How do you grip a long, mostly greasy stretch of helix that has charged groups scattered along its edges? That is the problem at this site on an Abi family protein from Bifidobacterium longum, and we begin with a 78-residue minibinder that lays two helices along it.

Here is the target: MKPAKTIDQIIGLMKKRGLAVTDEPRLRRALFDCNYYRLSGYFRSFQINPANGGNRFKTGTRDVDFLIPYMMDEELRNIILKGTAKVELALRSRFAYLLALDGNAYTNEKRSL

And here is the starting binder: SPEEEFNKILETYKKILDELLDKFEKEIKKIDKKHGDDDKKFEKEAKKAAKELFKEFKELNKETEKLNRKVFKKYLNQ

Backbone model:
């Protein structure tokens, strides 16, 4: 039922829905790096009646309006991943089994934002 | 500006994380001086120090994410 849309097809739909694409390379990168559904968490506040299935963008909405917050969140996620790696390194040489006992206690990779 | 607030959040995160790791290393050195001859006592106290590091790291991540959500909401409400 649902053949995957290409990035070109997704951008085309967003344009048809009223999005002004002012930085297409950045929008392409965001679509390539994360799925459309996750990116929609950043642009739904710019849509008309999204709770009722509305998919048109409010007049004047630009891709950068949601791409900037998305990129801030991605940078924070990367910093936290690096922090997790530092904590793991500090513990690993002495306490490998402590990581096994505590499971996923210090990673936020799977948490919803 | 929201961008300045975000950059400050990142720099604060890095600084606090380095302090937590330094605190942990100092605590391990104290435990080693105190119980270096006794593997069971060393391991018990080192596990306690490790659990405290995990606790503080989780709180750092949680607070950092909260601050970032506030900056994100400012972008949405501009």

However plausible they look, the structures and binding effects that follow are all computed, not measured. Each trial mutates the best design so far, which we call the parent sequence.

## Trial 1: Leu17→Ile

For the Leu17→Ile variant, the predicted strength of binding shrinks sharply. In the parent sequence, this first-helix leucine lies over the target's Gly83; with isoleucine, the binder cannot be placed reliably. Glycine leaves a shallow hollow, and isoleucine, branching closer to its backbone, may be the wrong shape for it.

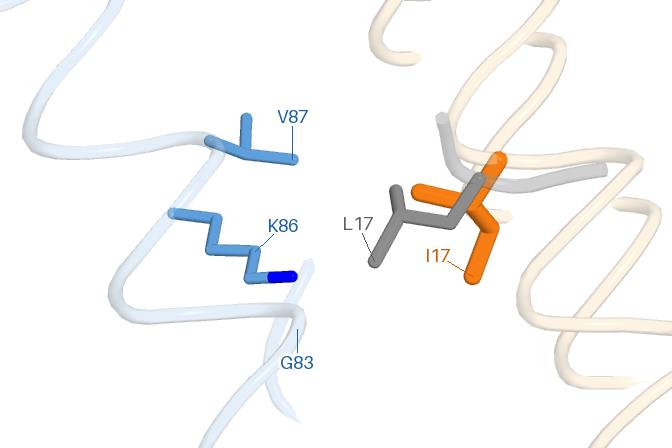
Leu17→Ile overlaid on the parent pose, with the old side chain gray, the new one orange, and target Gly83, Lys86 and Val87 blue. Dashes in these pictures mark polar contacts in a single prediction; some don't hold up in repeat predictions, and the text doesn't count them.

## Trial 2: Tyr13→Gln and Asn61→Asp

We pair Tyr13→Gln with Asn61→Asp, and the computed verdict is strongly destabilizing for binding. Binder Tyr13 covers target Ile79 and Ile80, while Asn61, on the second helix, just grazes Ile80. The variant has no trustworthy pose. Losing a ring or adding a charge beside these oily residues could each be costly.

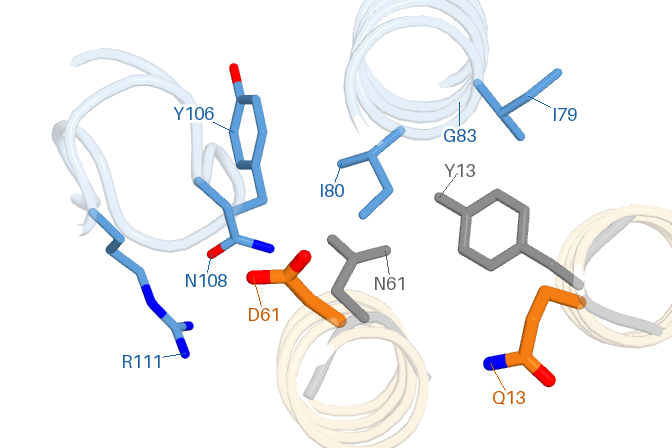
Tyr13→Gln and Asn61→Asp overlaid on the parent pose, near target Ile79, Ile80 and Gly83.

## Trial 3: Leu21→Tyr and Ala50→Val

Leu21→Tyr with Ala50→Val is predicted to be highly detrimental to binding. In the parent sequence, Leu21 rests against target Lys86 and Val87, and Ala50 brushes target Leu91. No convincing complex emerges afterward. Both side chains grow, so crowding is possible, but we cannot assign the blame.

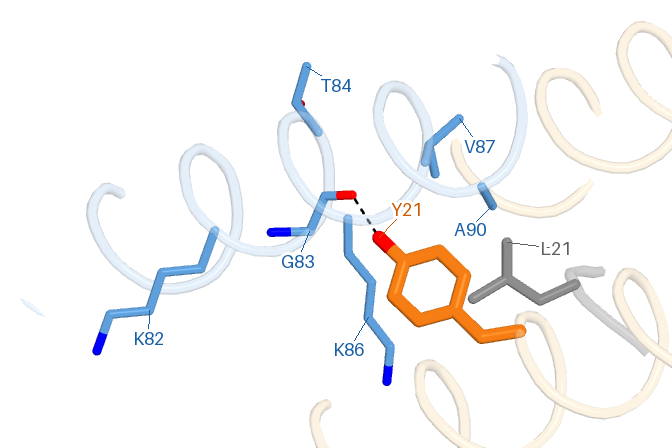
Leu21→Tyr among target Gly83, Lys86, Val87 and Ala90.

## Trial 4: Asn68→Tyr

The binder is modified through Asn68→Tyr, and its expected affinity falls. The asparagine, on the second helix, hydrogen-bonds to target Asp73 and leans on target Leu76. Tyrosine keeps both interactions, adding contact with target Met72 and hydrogen bonds to the backbone there. Yet the binder's own Leu76 loses target Phe46. Perhaps the ring displaces the end of the helix; extra local contacts need not mean a better fit.

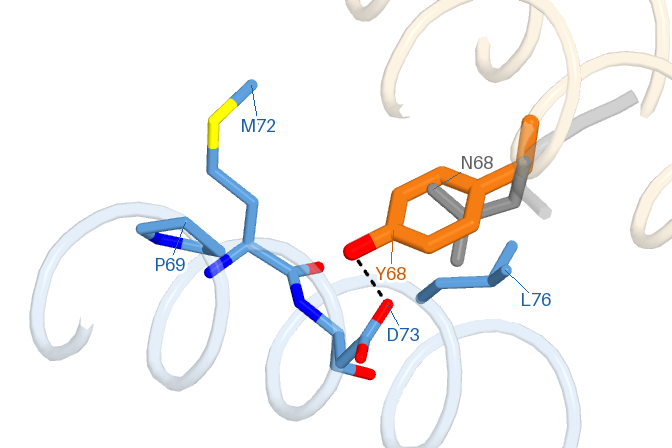
Asn68→Tyr beside target Met72, Asp73 and Leu76.

## Trial 5: Leu21→Phe and Phe24→Ser

Here's what Leu21→Phe and Phe24→Ser do to this binder: they greatly lower predicted affinity. The original residues, a helical turn apart, cover target Lys86, Val87, Ala90 and Leu91, and the variant finds no dependable binding mode. Phenylalanine may crowd one spot, serine may leave the next bare, or both.

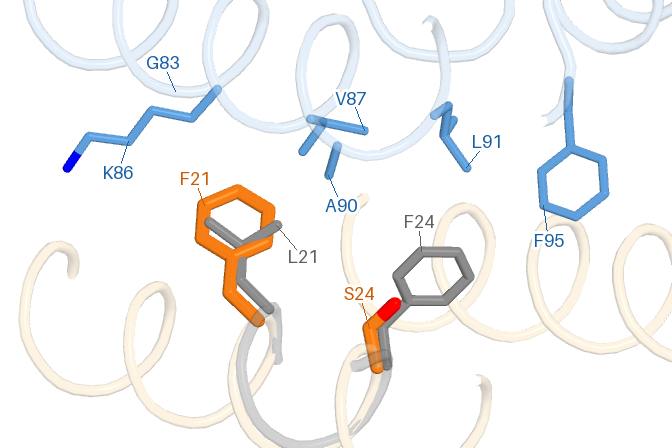
Leu21→Phe and Phe24→Ser overlaid on the parent pose, facing target Lys86, Val87, Ala90 and Leu91.

## Trial 6: Phe72→Lys

For the Phe72→Lys variant, the modelled strength of binding grows. Near the end of the second helix, phenylalanine touches target Tyr42 and Pro69. Lysine gives up Tyr42, keeps Pro69, lies along target Met72 and forms a salt bridge with target Asp73. Its hydrocarbon stem and charged tip appear to suit this mixed surface, even though binder Phe6 and Leu10 shed some contacts. This becomes the parent sequence.

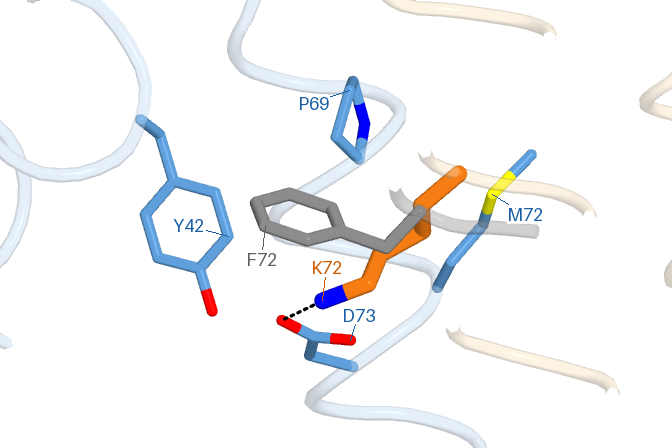
Phe72→Lys with target Tyr42, Pro69, Met72 and Asp73.

## Trial 7: Tyr13→Met

Relative to the new parent sequence, Tyr13→Met is predicted to be detrimental to binding. Methionine reaches the same target residues, Ile79 and Ile80, so the local contacts alone don't explain it. A flat, rigid ring may cover them better than a flexible chain does.

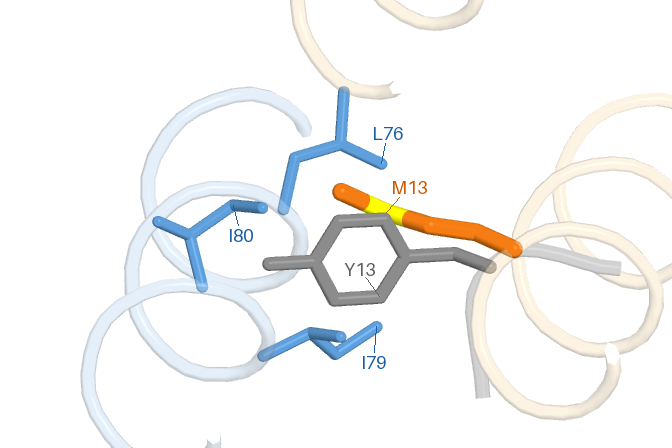
Tyr13→Met near target Leu76, Ile79 and Ile80, with the parent binder overlaid on the variant pose.

## Trial 8: Lys58→Arg

The mutation is Lys58→Arg, and the computed verdict is neutral for binding. Neither side chain holds a lasting contact with the target from this second-helix position, and the charge is conserved. Lysine stays.

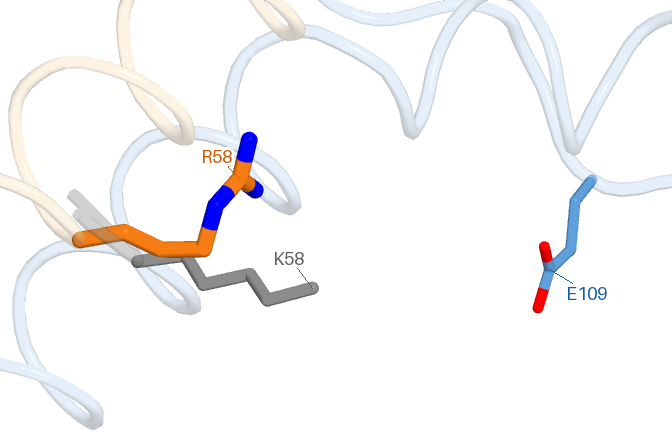
Lys58→Arg, shown with target Glu109.

## Trial 9: Asp32→Glu and Ala50→Tyr

With Asp32→Glu and Ala50→Tyr, expected affinity holds steady. Binder position 32 stays off the target. At position 50, alanine touches target Phe95, whereas tyrosine reaches Val87 and Leu91. Meanwhile binder Phe24 and Phe54 both lose target Leu91, so the new ring may simply replace existing packing. Neither mutation is kept.

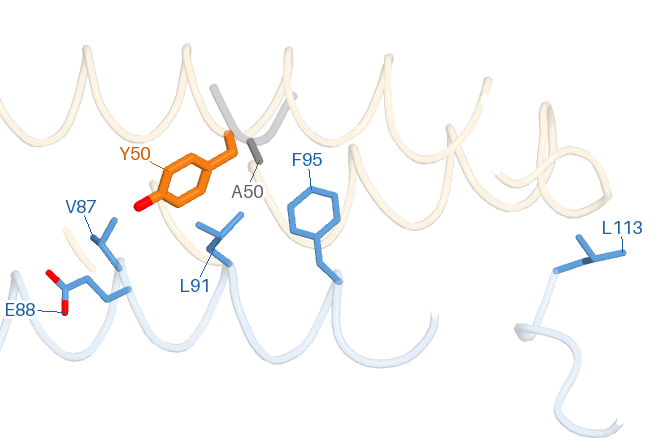
Ala50→Tyr beside target Val87, Leu91 and Phe95.

## Trial 10: Tyr13→Phe and Asp32→Thr

Here's what Tyr13→Phe and Asp32→Thr do: they leave predicted affinity about the same. Binder position 32 again has no stable partner, and phenylalanine still covers target Ile79 and Ile80. Set beside the methionine result, this suggests that the ring matters and the hydroxyl is dispensable. The parent sequence stands.

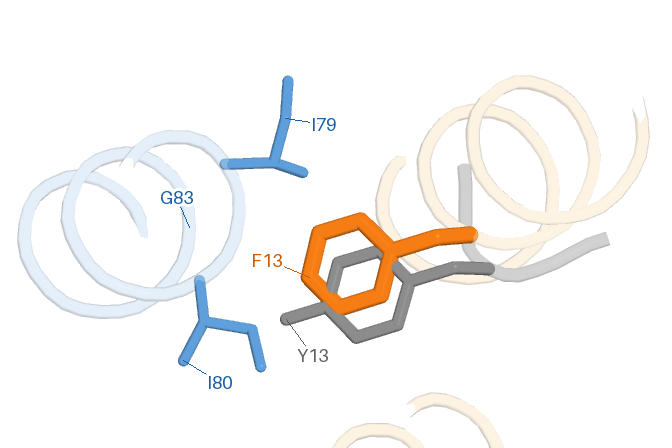
Tyr13→Phe with target Ile79, Ile80 and Gly83.

## Trial 11: Lys51→His and Glu65→Leu

For the variant with Lys51→His and Glu65→Leu, the computed strength of binding persists. Binder position 51 does not engage the target in either form. At position 65, leucine meets target Ile80 just as glutamate does, so glutamate's methylene groups may already supply enough packing. We carry neither forward.

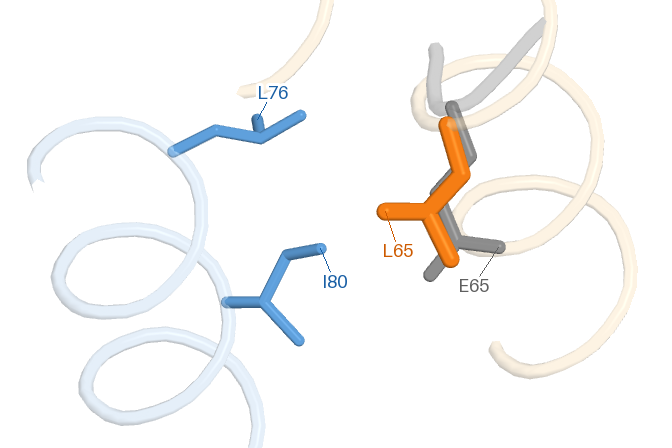
Glu65→Leu near target Leu76 and Ile80.

## Trial 12: Lys47→Ala

For Lys47→Ala, the modelled verdict is neutral. In the parent sequence, this second-helix lysine only skims target Phe95, and alanine makes no persistent contact. There is apparently little to lose, and the parent sequence is unchanged.

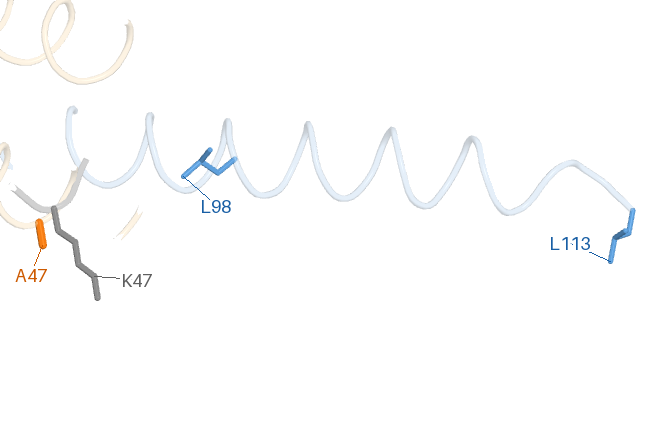
Lys47→Ala, shown with target Leu98 and Leu113.

## Trial 13: Ala46→Val

Ala46→Val is expected to be neutral for binding the target. The side chain trades target Phe95 for Leu98; elsewhere, binder Phe42 gains target Tyr97 while binder Phe54 loses target Leu91. The exchanges seem to balance, and alanine stays.

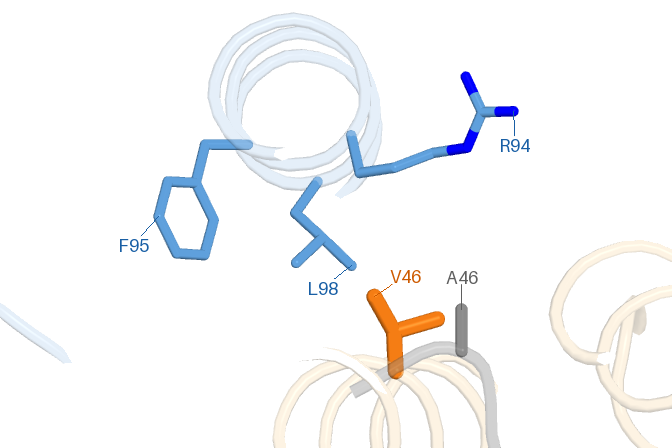
Ala46→Val beside target Arg94, Phe95 and Leu98.

## Trial 14: Lys58→Ile

The binder is modified through Lys58→Ile, and its predicted affinity holds steady. Like lysine and arginine, isoleucine finds no regular partner on the target, so this position seems indifferent to charge. The mutation is set aside.

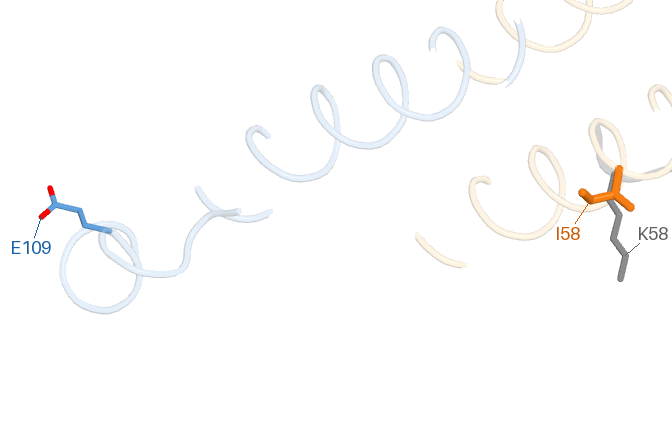
Lys58→Ile, shown with target Glu109.

## Trial 15: Phe6→Tyr

Here's what Phe6→Tyr does to this binder: it lowers computed affinity. Early in the first helix, either ring sits against target Met72 and Glu75, and tyrosine adds hydrogen bonds to the target backbone at Met72 and Leu76. Those bonds may not repay the cost of stripping water from the hydroxyl.

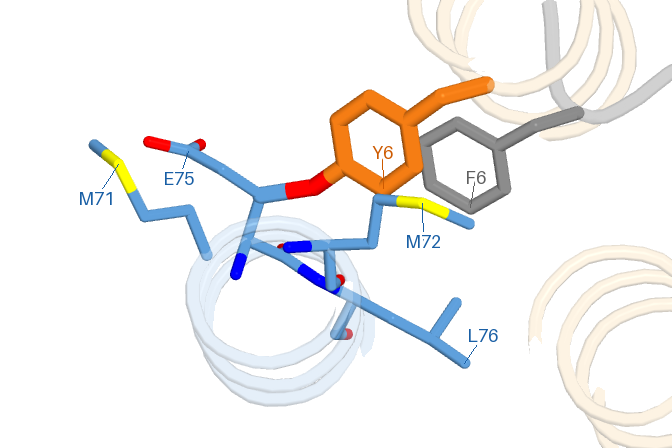
Phe6→Tyr among target Met72, Glu75 and Leu76.

## Trial 16: Glu3→Phe and Lys29→Asp

For the variant with Glu3→Phe and Lys29→Asp, the predicted strength of binding grows. The original residues, at opposite ends of the first helix, have no steady hold on the target. Now phenylalanine settles against target Ile68, and aspartate lightly touches target Arg94. Binder Tyr75 also gains target Val64, while binder Leu76 loses target Phe46. A longer hydrophobic footprint and a friendlier charge near arginine could each help, but neither is tested alone. Both are kept.

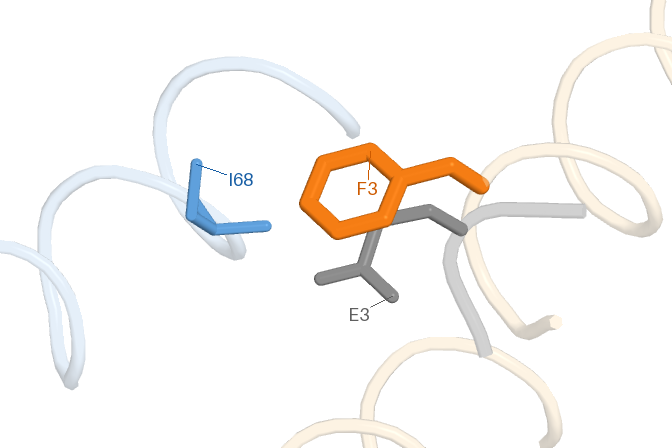
Glu3→Phe next to target Ile68.

## What the target asks of a binder

The best design combines Phe72→Lys, Glu3→Phe and Lys29→Asp, and is predicted to bind far better than the starting binder: SPFEEFNKILETYKKILDELLDKFEKEIDKIDKKHGDDDKKFEKEAKKAAKELFKEFKELNKETEKLNRKVKKKYLNQ

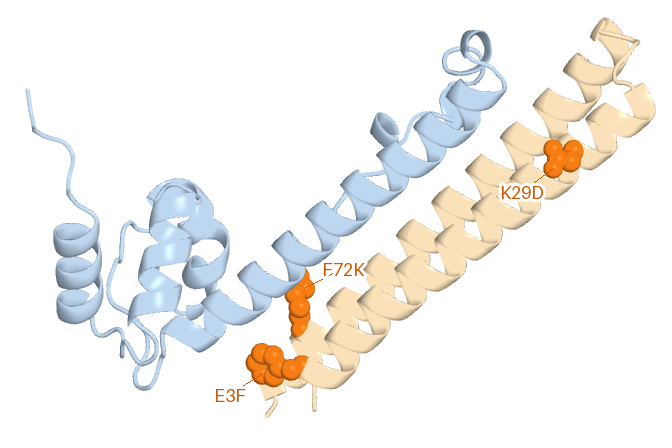
The final complex, with the target pale blue, the binder pale orange, and the side chains from Glu3→Phe, Lys29→Asp and Phe72→Lys as orange spheres.

The predictions favor a closely fitted hydrophobic stripe. On the binder's first helix, that means phenylalanine at 6, an aromatic ring at 13 over target Ile79 and Ile80, leucine at 17 over target Gly83, and keeping Leu21 and Phe24. From the second helix, Leu53, Phe54 and Phe57 gather around target Val87, though no trial mutates them.

Around that stripe, they favor binder Asn68 and Lys72 facing target Asp73, and the pairing of Phe3 near target Ile68 with Asp29 near target Arg94. Binder Asp18 and Glu25, also untested, form modelled salt bridges with target Lys86 and Arg94, respectively.

The mutations tried at binder positions 32, 46, 47, 51, 58 and 65 make little predicted difference. What the predictions discourage is isoleucine at 17, losing the ring at 13, tyrosine at 6 or 68, and the double mutations that put a ring at 21.